Target, a putative metallopeptidase-like protein from Halomonas: MGSEREGFSGEGRPICHEAAARGVEVEEQQAALWQADRAAWARDQPVTARLASHLSLATVSGAHLPTATTDGRHLLFNAAWSAGLDTRTRRFLQAHLVWHCVAGHLHAPRDWERRRWHLACDHKVNALLLLLGIPLPDDAVLFPACIGQSLPAVYDWLGHFPGLESERSLDMAPITWTSHLSDDTLLRWWQEKAQEVAKRYLGTPYLSGHVAAFLVTRQ

Starting design, a 63-residue minibinder: MSPRDRIAQEALMRMAREYRRNGEPEPLSNLGEYAEAYRRNAPSIAERLGEAFFDELFEEIRR

In silico complex, binder last:
Amino acid sequence: MGSEREGFSGEGRPICHEAAARGVEVEEQQAALWQADRAAWARDQPVTARLASHLSLATVSGAHLPTATTDGRHLLFNAAWSAGLDTRTRRFLQAHLVWHCVAGHLHAPRDWERRRWHLACDHKVNALLLLLGIPLPDDAVLFPACIGQSLPAVYDWLGHFPGLESERSLDMAPITWTSHLSDDTLLRWWQEKAQEVAKRYLGTPYLSGHVAAFLVTRQ
Amino acid sequence: MSPRDRIAQEALMRMAREYRRNGEPEPLSNLGEYAEAYRRNAPSIAERLGEAFFDELFEEIRR
Repeated sequence: MGSEREGFSGEGRPICHEAAARGVEVEEQQAALWQADRAAWARDQPVTARLASHLSLATVSGAHLPTATTDGRHLLFNAAWSAGLDTRTRRFLQAHLVWHCVAGHLHAPRDWERRRWHLACDHKVNALLLLLGIPLPDDAVLFPACIGQSLPAVYDWLGHFPGLESERSLDMAPITWTSHLSDDTLLRWWQEKAQEVAKRYLGTPYLSGHVAAFLVTRQ
Repeated sequence: MSPRDRIAQEALMRMAREYRRNGEPEPLSNLGEYAEAYRRNAPSIAERLGEAFFDELFEEIRR
């Protein structure tokens, strides 16, 4: 399936016309699945469901986005790649991207190496997903030595981790795509959403004290 | 078992021992919560670390 994305020259590109129509159908099918996945959280994962509702789903094709990412206003994903995911992995990826937004993981600090920053962010989010009860894939980024540590501490630890070059994120680092909001405005907006769900679900089985403390401090 | 898995085992056990030695009950309780969630919500990774390892870890946390 991978070679079908190469440009073809030639008259009547009938493959391109039929592939384009099937591409739109796959995009619609995958967007419907991602929408159904967030709806399925309503009973058992209402914190994540409420947070997810603030993000618009959008499909992107081509080599520019091989997997999935967020810009803080959209969840962006490659439909062809998404079609190869099982339901558990697809739900993990949506939750993972939602919690990047909640955590304010939208732009790396100026002096930080971007790949290492993204891996540190992935660990932080995936540790929260463990506590929320969202299953992790086998290859999810998670560093047990860093459980309970701050984002800067995880980032520093990764600088000495001998396995760093072999680690692979399942998502792509956040992008600045269609947002016209300033970084400060978007971060404050997500801080408000985090505080709203913390207040709403504090003391319920859906929100552990550790996750509630994270939502308030975003640390 | 891979080097990554061995590093994970050593780190978790070291944290449990250090928190108890230093009299830090809140970090130790939080470690227990994470370890339980790890076993429940990342089962393939937990299987690689092994049931015997988790039994030892929880004994260390509860000591």

The site combines helical target residues, including L130, L131 and H210, with loop residues from G133 to G148. Much of it is nonpolar, with acidic groups at D138 and E167. The binder's first helix lies against target P144 and A145, its second covers L130 and L131, and its third reaches D138. All structures and outcomes here are computed predictions, with nothing measured in an assay. Every swap is made in the binder, on the best design so far, and judged against that design.

True or false: swapping S to E at position 44 loosens predicted binding.

Prediction: False; binding is roughly equal, and the swap is not kept. In the third helix, binder S44 rests against target D138 and hydrogen-bonds to it. E44 still touches D138 but trades the hydrogen bond for a salt bridge to target R88, while binder R48 pairs with D138. New salt bridges need not bring a net gain.

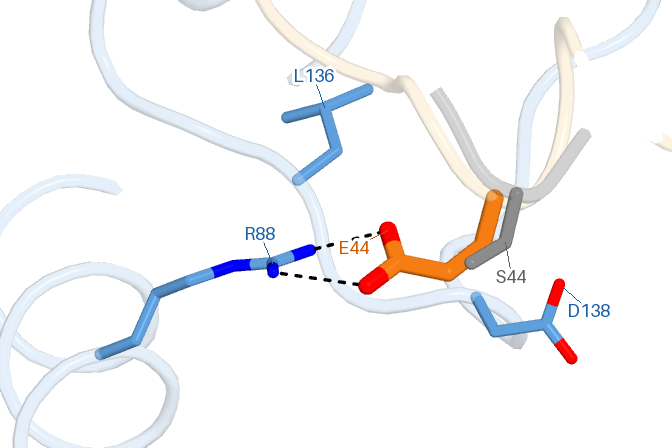
S to E at position 44, with the old side chain gray, the new one orange, and target R88, L136 and D138 blue. Dashes in these pictures mark polar contacts in a single prediction; the discussion ignores those that don't recur across predictions.

Is the binder expected to be worse after L to A at position 12?

Prediction: Yes, it binds worse. Binder L12, in the first helix, leans on target P144, whereas the alanine candidate has no reliable placement on the target. A methyl group is probably too short to cover the proline ring.

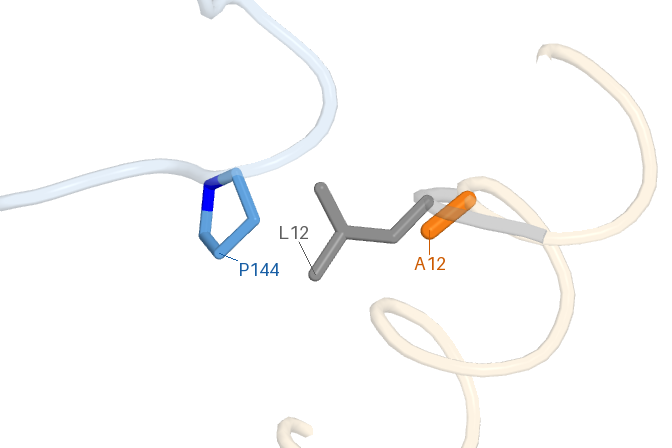
L to A at position 12, with the candidate laid onto the earlier pose beside target P144.

True or false: Y to V at position 34 makes for a weaker modelled binder.

Prediction: True, it becomes weaker. From the second helix, binder Y34 contacts target A127, L131, I147 and H210, hydrogen-bonding to the histidine. With valine, the binding arrangement is uncertain. This small, branched side chain likely cannot span the same patch, and it has no hydroxyl.

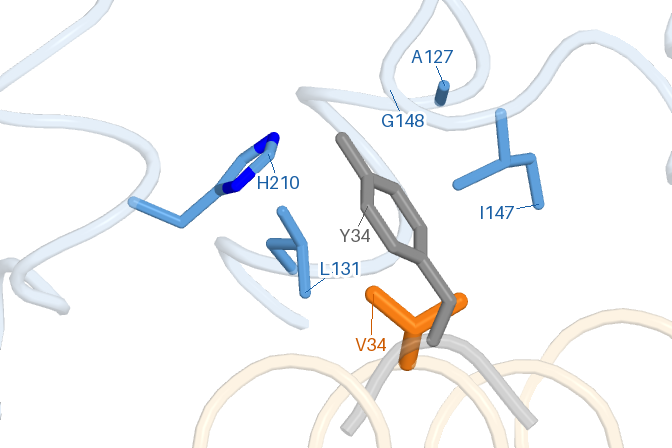
Y to V at position 34, with target A127, L131, I147 and H210.

After E to Y at position 33, does computed binding go down?

Prediction: Yes, it goes down. Binder E33, in the second helix, lies against target L131. Tyrosine might seem a good partner for leucine, but the candidate finds no dependable fit, so the contacts leave the loss unexplained.

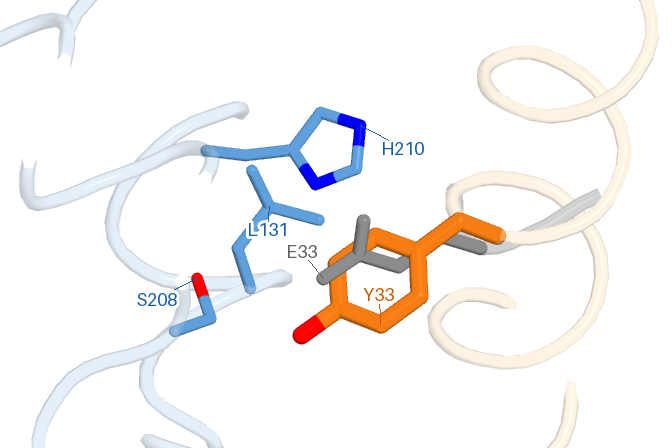
E to Y at position 33, with target L131, S208 and H210.

Does E to Y at position 33, together with S to N at position 44, hurt or help predicted binding?

Prediction: Neither, and the starting design stays. Binder Y33 now reaches target S208 and H210 as well as L131, and N44 preserves serine's hydrogen bond to target D138. Elsewhere, binder A37 leaves target L131, binder I45 leaves target D138, and binder N41 loses its backbone hydrogen bond to target L136. N44 appears to offset the cost of Y33, though how is unclear.

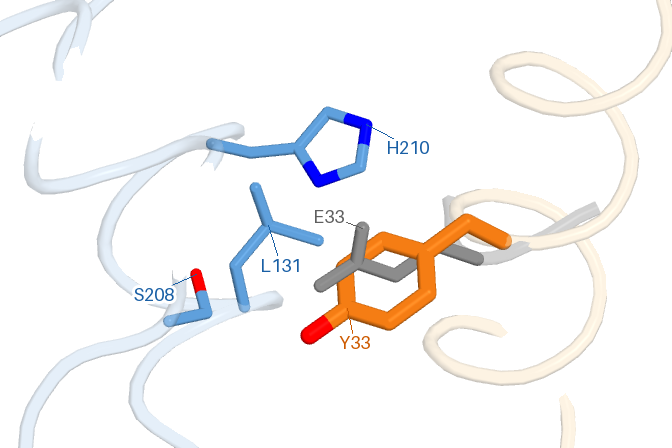
E to Y at position 33 in the paired swap, with target L131, S208 and H210.

What would you expect from L to M at position 12?

Prediction: Expect roughly unchanged binding, so leucine remains. Binder M12 sits against target P144 just as L12 does. Methionine is nonpolar and similar in size, and it plausibly supplies the reach that alanine lacks.

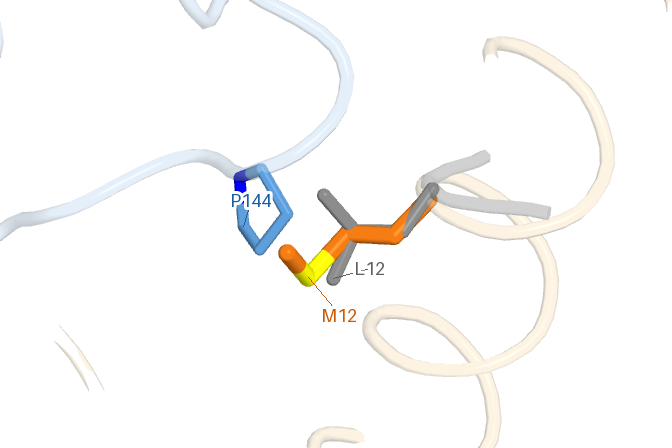
L to M at position 12, beside target P144.

True or false: the candidate with Y to K at position 38 is predicted to bind less tightly than the best design so far.

Prediction: True, it binds less tightly. Binder Y38, in the second helix, nestles against target L130, L142 and P144. The lysine candidate cannot be placed with confidence, perhaps because these nonpolar neighbors offer nothing to balance a charge.

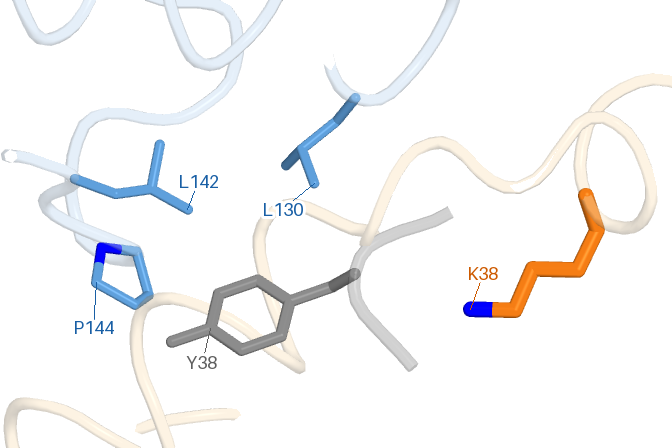
Y to K at position 38, laid onto the earlier pose with target L130, L142 and P144.

Is the modelled binder worse after S to D at position 29?

Prediction: No, it binds far better and becomes the best design so far. Neither residue at this second-helix position touches the target steadily, and binder I45 loses contact with target D138, so the contacts do not explain the gain. Aspartate can stabilize the beginning of a helix, but that is only a possibility here.

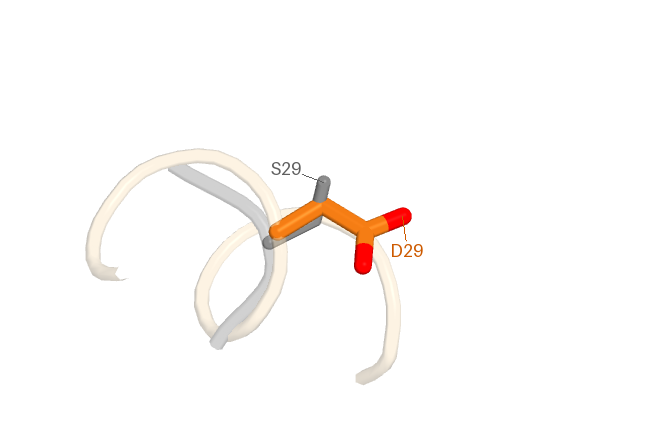
S to D at position 29, with no target residue near enough to draw.

True or false: N to D at position 30 weakens predicted binding.

Prediction: True, it becomes far weaker. Binder N30, in the second helix, only grazes target H210, yet the aspartate candidate has no well-defined binding position. The shape hardly changes, which suggests that negative charge, now next to binder D29, is the difficulty.

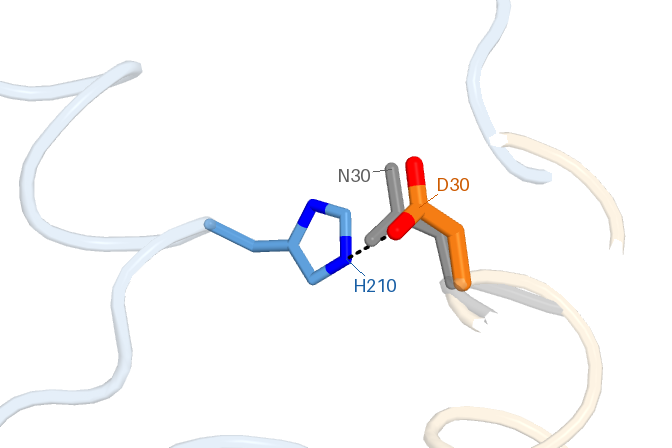
N to D at position 30, beside target H210.

With A to P at position 37, does modelled binding fall?

Prediction: Yes, it falls sharply. Binder A37 fits against target L130 and L131, and no trustworthy complex emerges with proline. Lacking a backbone amide hydrogen, proline probably distorts the second helix just where it meets these leucines.

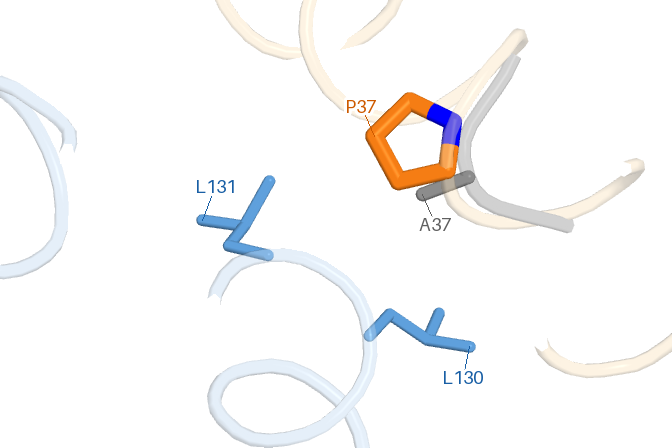
A to P at position 37, with target L130 and L131.

Do R to N at position 4 and R to V at position 48, made together, hurt or help computed binding?

Prediction: They hurt greatly. Binder R4, in the first helix, forms a salt bridge with target E167, hydrogen-bonds to the L142 backbone and rests on F161. Binder R48, in the third helix, merely brushes target D138. The candidate's placement is unresolved. Losing the length and charge of R4 is the likelier cause, but neither swap is tested alone.

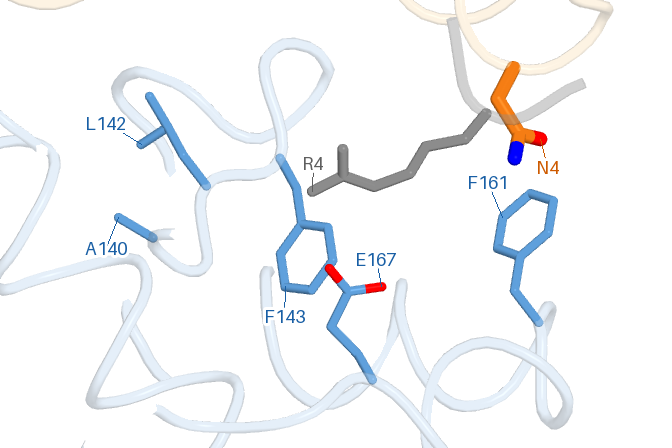
R to N at position 4, with target L142, F143, F161 and E167.

What would you expect if Y to T at position 34 were applied?

Prediction: Expect much weaker binding. Binder T34 retains contact with target I147 but gives up A127, L131 and H210, including the hydrogen bond. Taken with valine, this suggests that the patch needs the reach of a large side chain, and that a hydroxyl on a short one is no substitute.

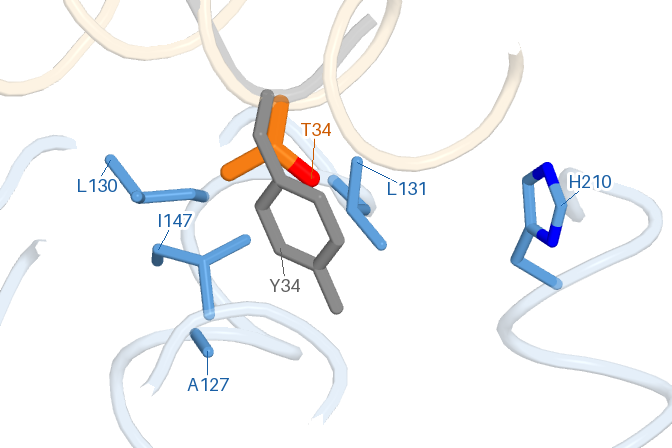
Y to T at position 34, with target A127, L130, L131, I147 and H210.

True or false: E to Y at position 33, now on the design carrying D29, gives looser predicted binding.

Prediction: True, it binds far less tightly. Binder E33 touches target L131, while the tyrosine candidate again lacks a convincing fit. Made alone, this swap loses on both backgrounds, for reasons the contacts do not reveal.

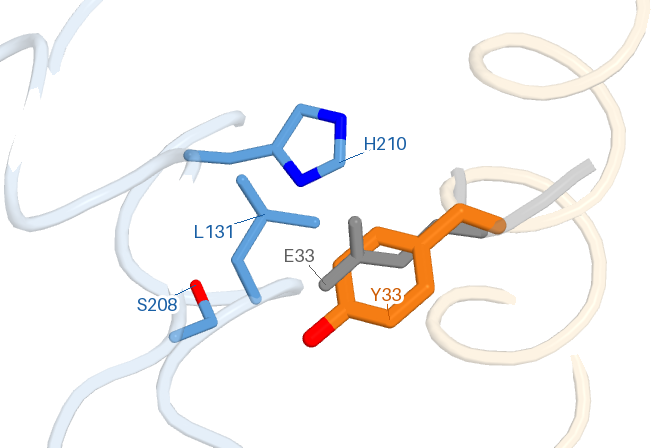
E to Y at position 33, shown with target L131, S208 and H210.

Is the binder predicted to be worse after Y to E at position 38?

Prediction: Yes, far worse. In this design, binder Y38 contacts target L130, L142, P144 and I147. With glutamate, no reliable arrangement is found. Since lysine also loses, the likely problem is burying a charge of either sign against this nonpolar surface.

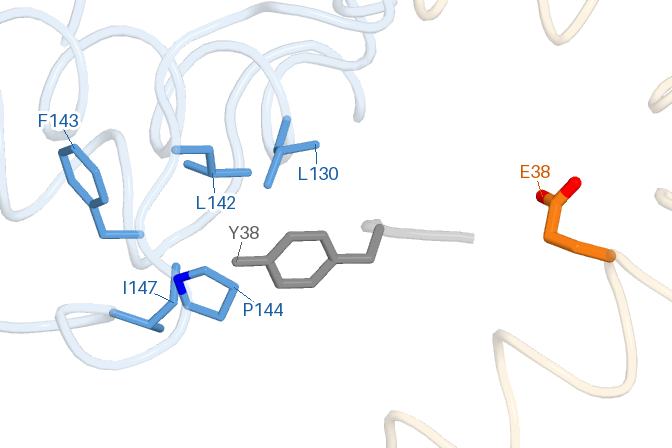
Y to E at position 38, laid onto the earlier pose with target L130, L142, P144 and I147.

True or false: N to L at position 30 plus N to F at position 41 makes a weaker computed binder.

Prediction: False, it becomes far stronger, and both swaps are carried forward. Binder L30 settles against target H210, which N30 only skims. Farther along the second helix, binder F41 gives up asparagine's hydrogen bond to the target L130 backbone and adds contact with P135, keeping the G133 contact and the backbone hydrogen bond to L136. Binder D29 replaces Y34 as hydrogen-bond partner to target H210, and binder Y38 leaves target L130. Broader nonpolar packing may explain the gain, but neither swap can be credited separately.

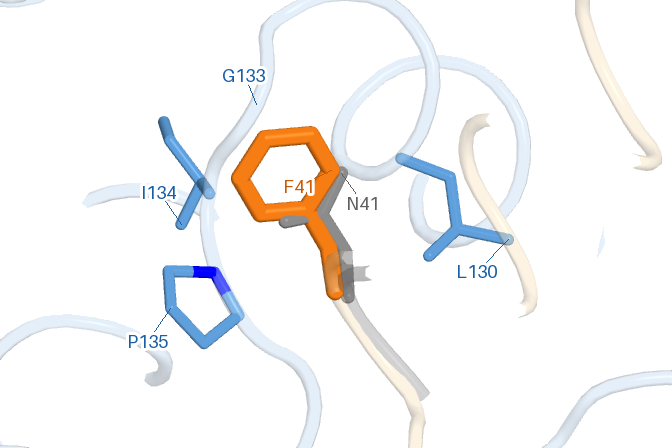
N to F at position 41, with target L130, G133, I134 and P135.

Does Y to L at position 38 hurt or help modelled binding?

Prediction: It helps, and this becomes the best design so far. Binder Y38 lies against target L142 and P144. L38 meets target L130 instead, while binder I45 gains contact with target L142. Unlike lysine and glutamate, leucine is nonpolar, and its smaller size relative to tyrosine may let the third helix approach.

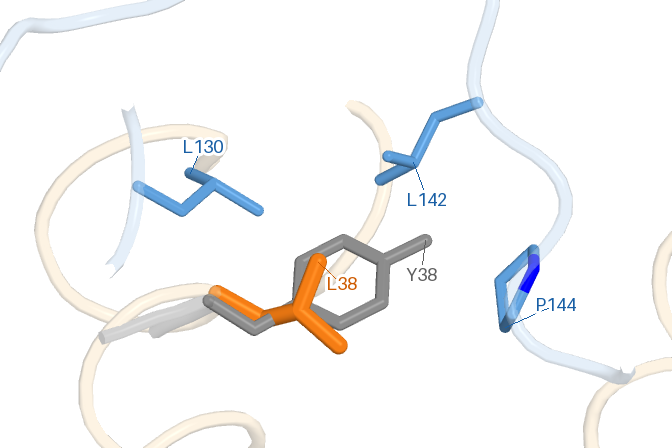
Y to L at position 38, with target L130, L142 and P144.

After A to L at position 42, does predicted binding drop?

Prediction: No, it stays level, and alanine is retained. In the loop between the binder's second and third helices, either residue touches target L136. Leucine finds no new partner, and binder I45 loses target L142, so the extra bulk seems to offer little.

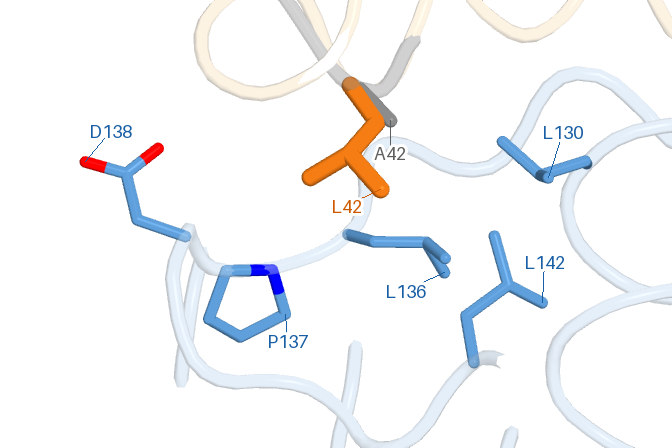
A to L at position 42, with target L130, L136, D138 and L142.

What would you expect from L to K at position 12?

Prediction: Expect far weaker binding, so the swap is dropped. Binder L12 covers target P144, but K12 makes no lasting contact and the binder shifts. Its R4 loses target F161 and the hydrogen bond to L142, and its M15 leaves target A145. Binder R48 gains a hydrogen bond to the target D138 backbone and binder L49 reaches target P144, apparently without compensating. With alanine and methionine, this points to a need for nonpolar bulk here.

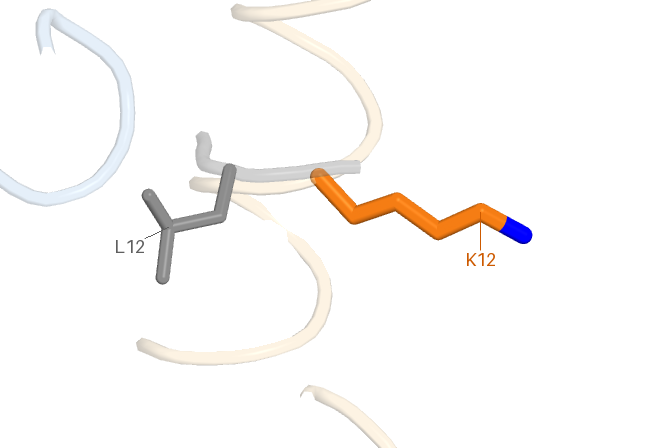
L to K at position 12, with the old binder laid onto the new pose and no target residue near enough to draw.

The best design overall carries S to D at position 29, N to L at position 30, Y to L at position 38 and N to F at position 41. It is predicted to bind far better than the start, with a confidently modelled interface.

Final sequence: MSPRDRIAQEALMRMAREYRRNGEPEPLDLLGEYAEALRRFAPSIAERLGEAFFDELFEEIRR

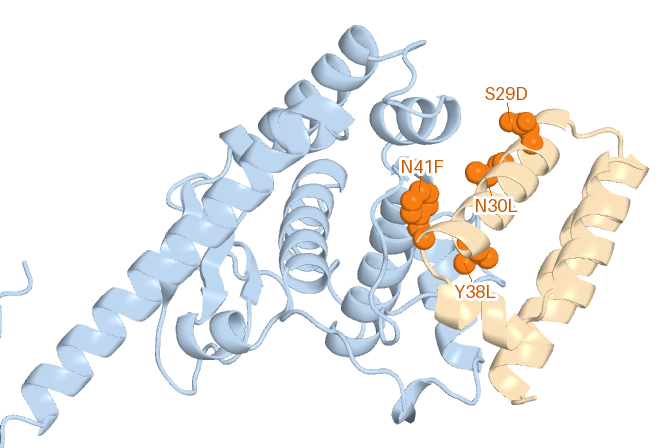
The whole final complex, with the target pale blue, the binder pale orange and side chains that differ from the start as orange spheres.

The predictions favor a nonpolar binder face supported by polar contacts. They favor leucine or methionine at position 12 for target P144, tyrosine at 34 to span target A127 to I147, and alanine at 37 and leucine at 38 against target L130. Binder L30 and F41 are favored as a pair, meeting target H210 and the G133 to L136 loop, respectively.

Among polar binder residues, the predictions favor D29, which ends up hydrogen-bonded to target H210, and keeping E33 beside target L131 and S208. Binder R4, paired with target E167, is probably worth preserving too. The swaps tried at 42 and 44 bring no predicted advance on the best design so far. The changes to avoid, on these predictions, are alanine or lysine at 12, aspartate at 30, tyrosine alone at 33, short side chains at 34, proline at 37 and a charge of either sign at 38.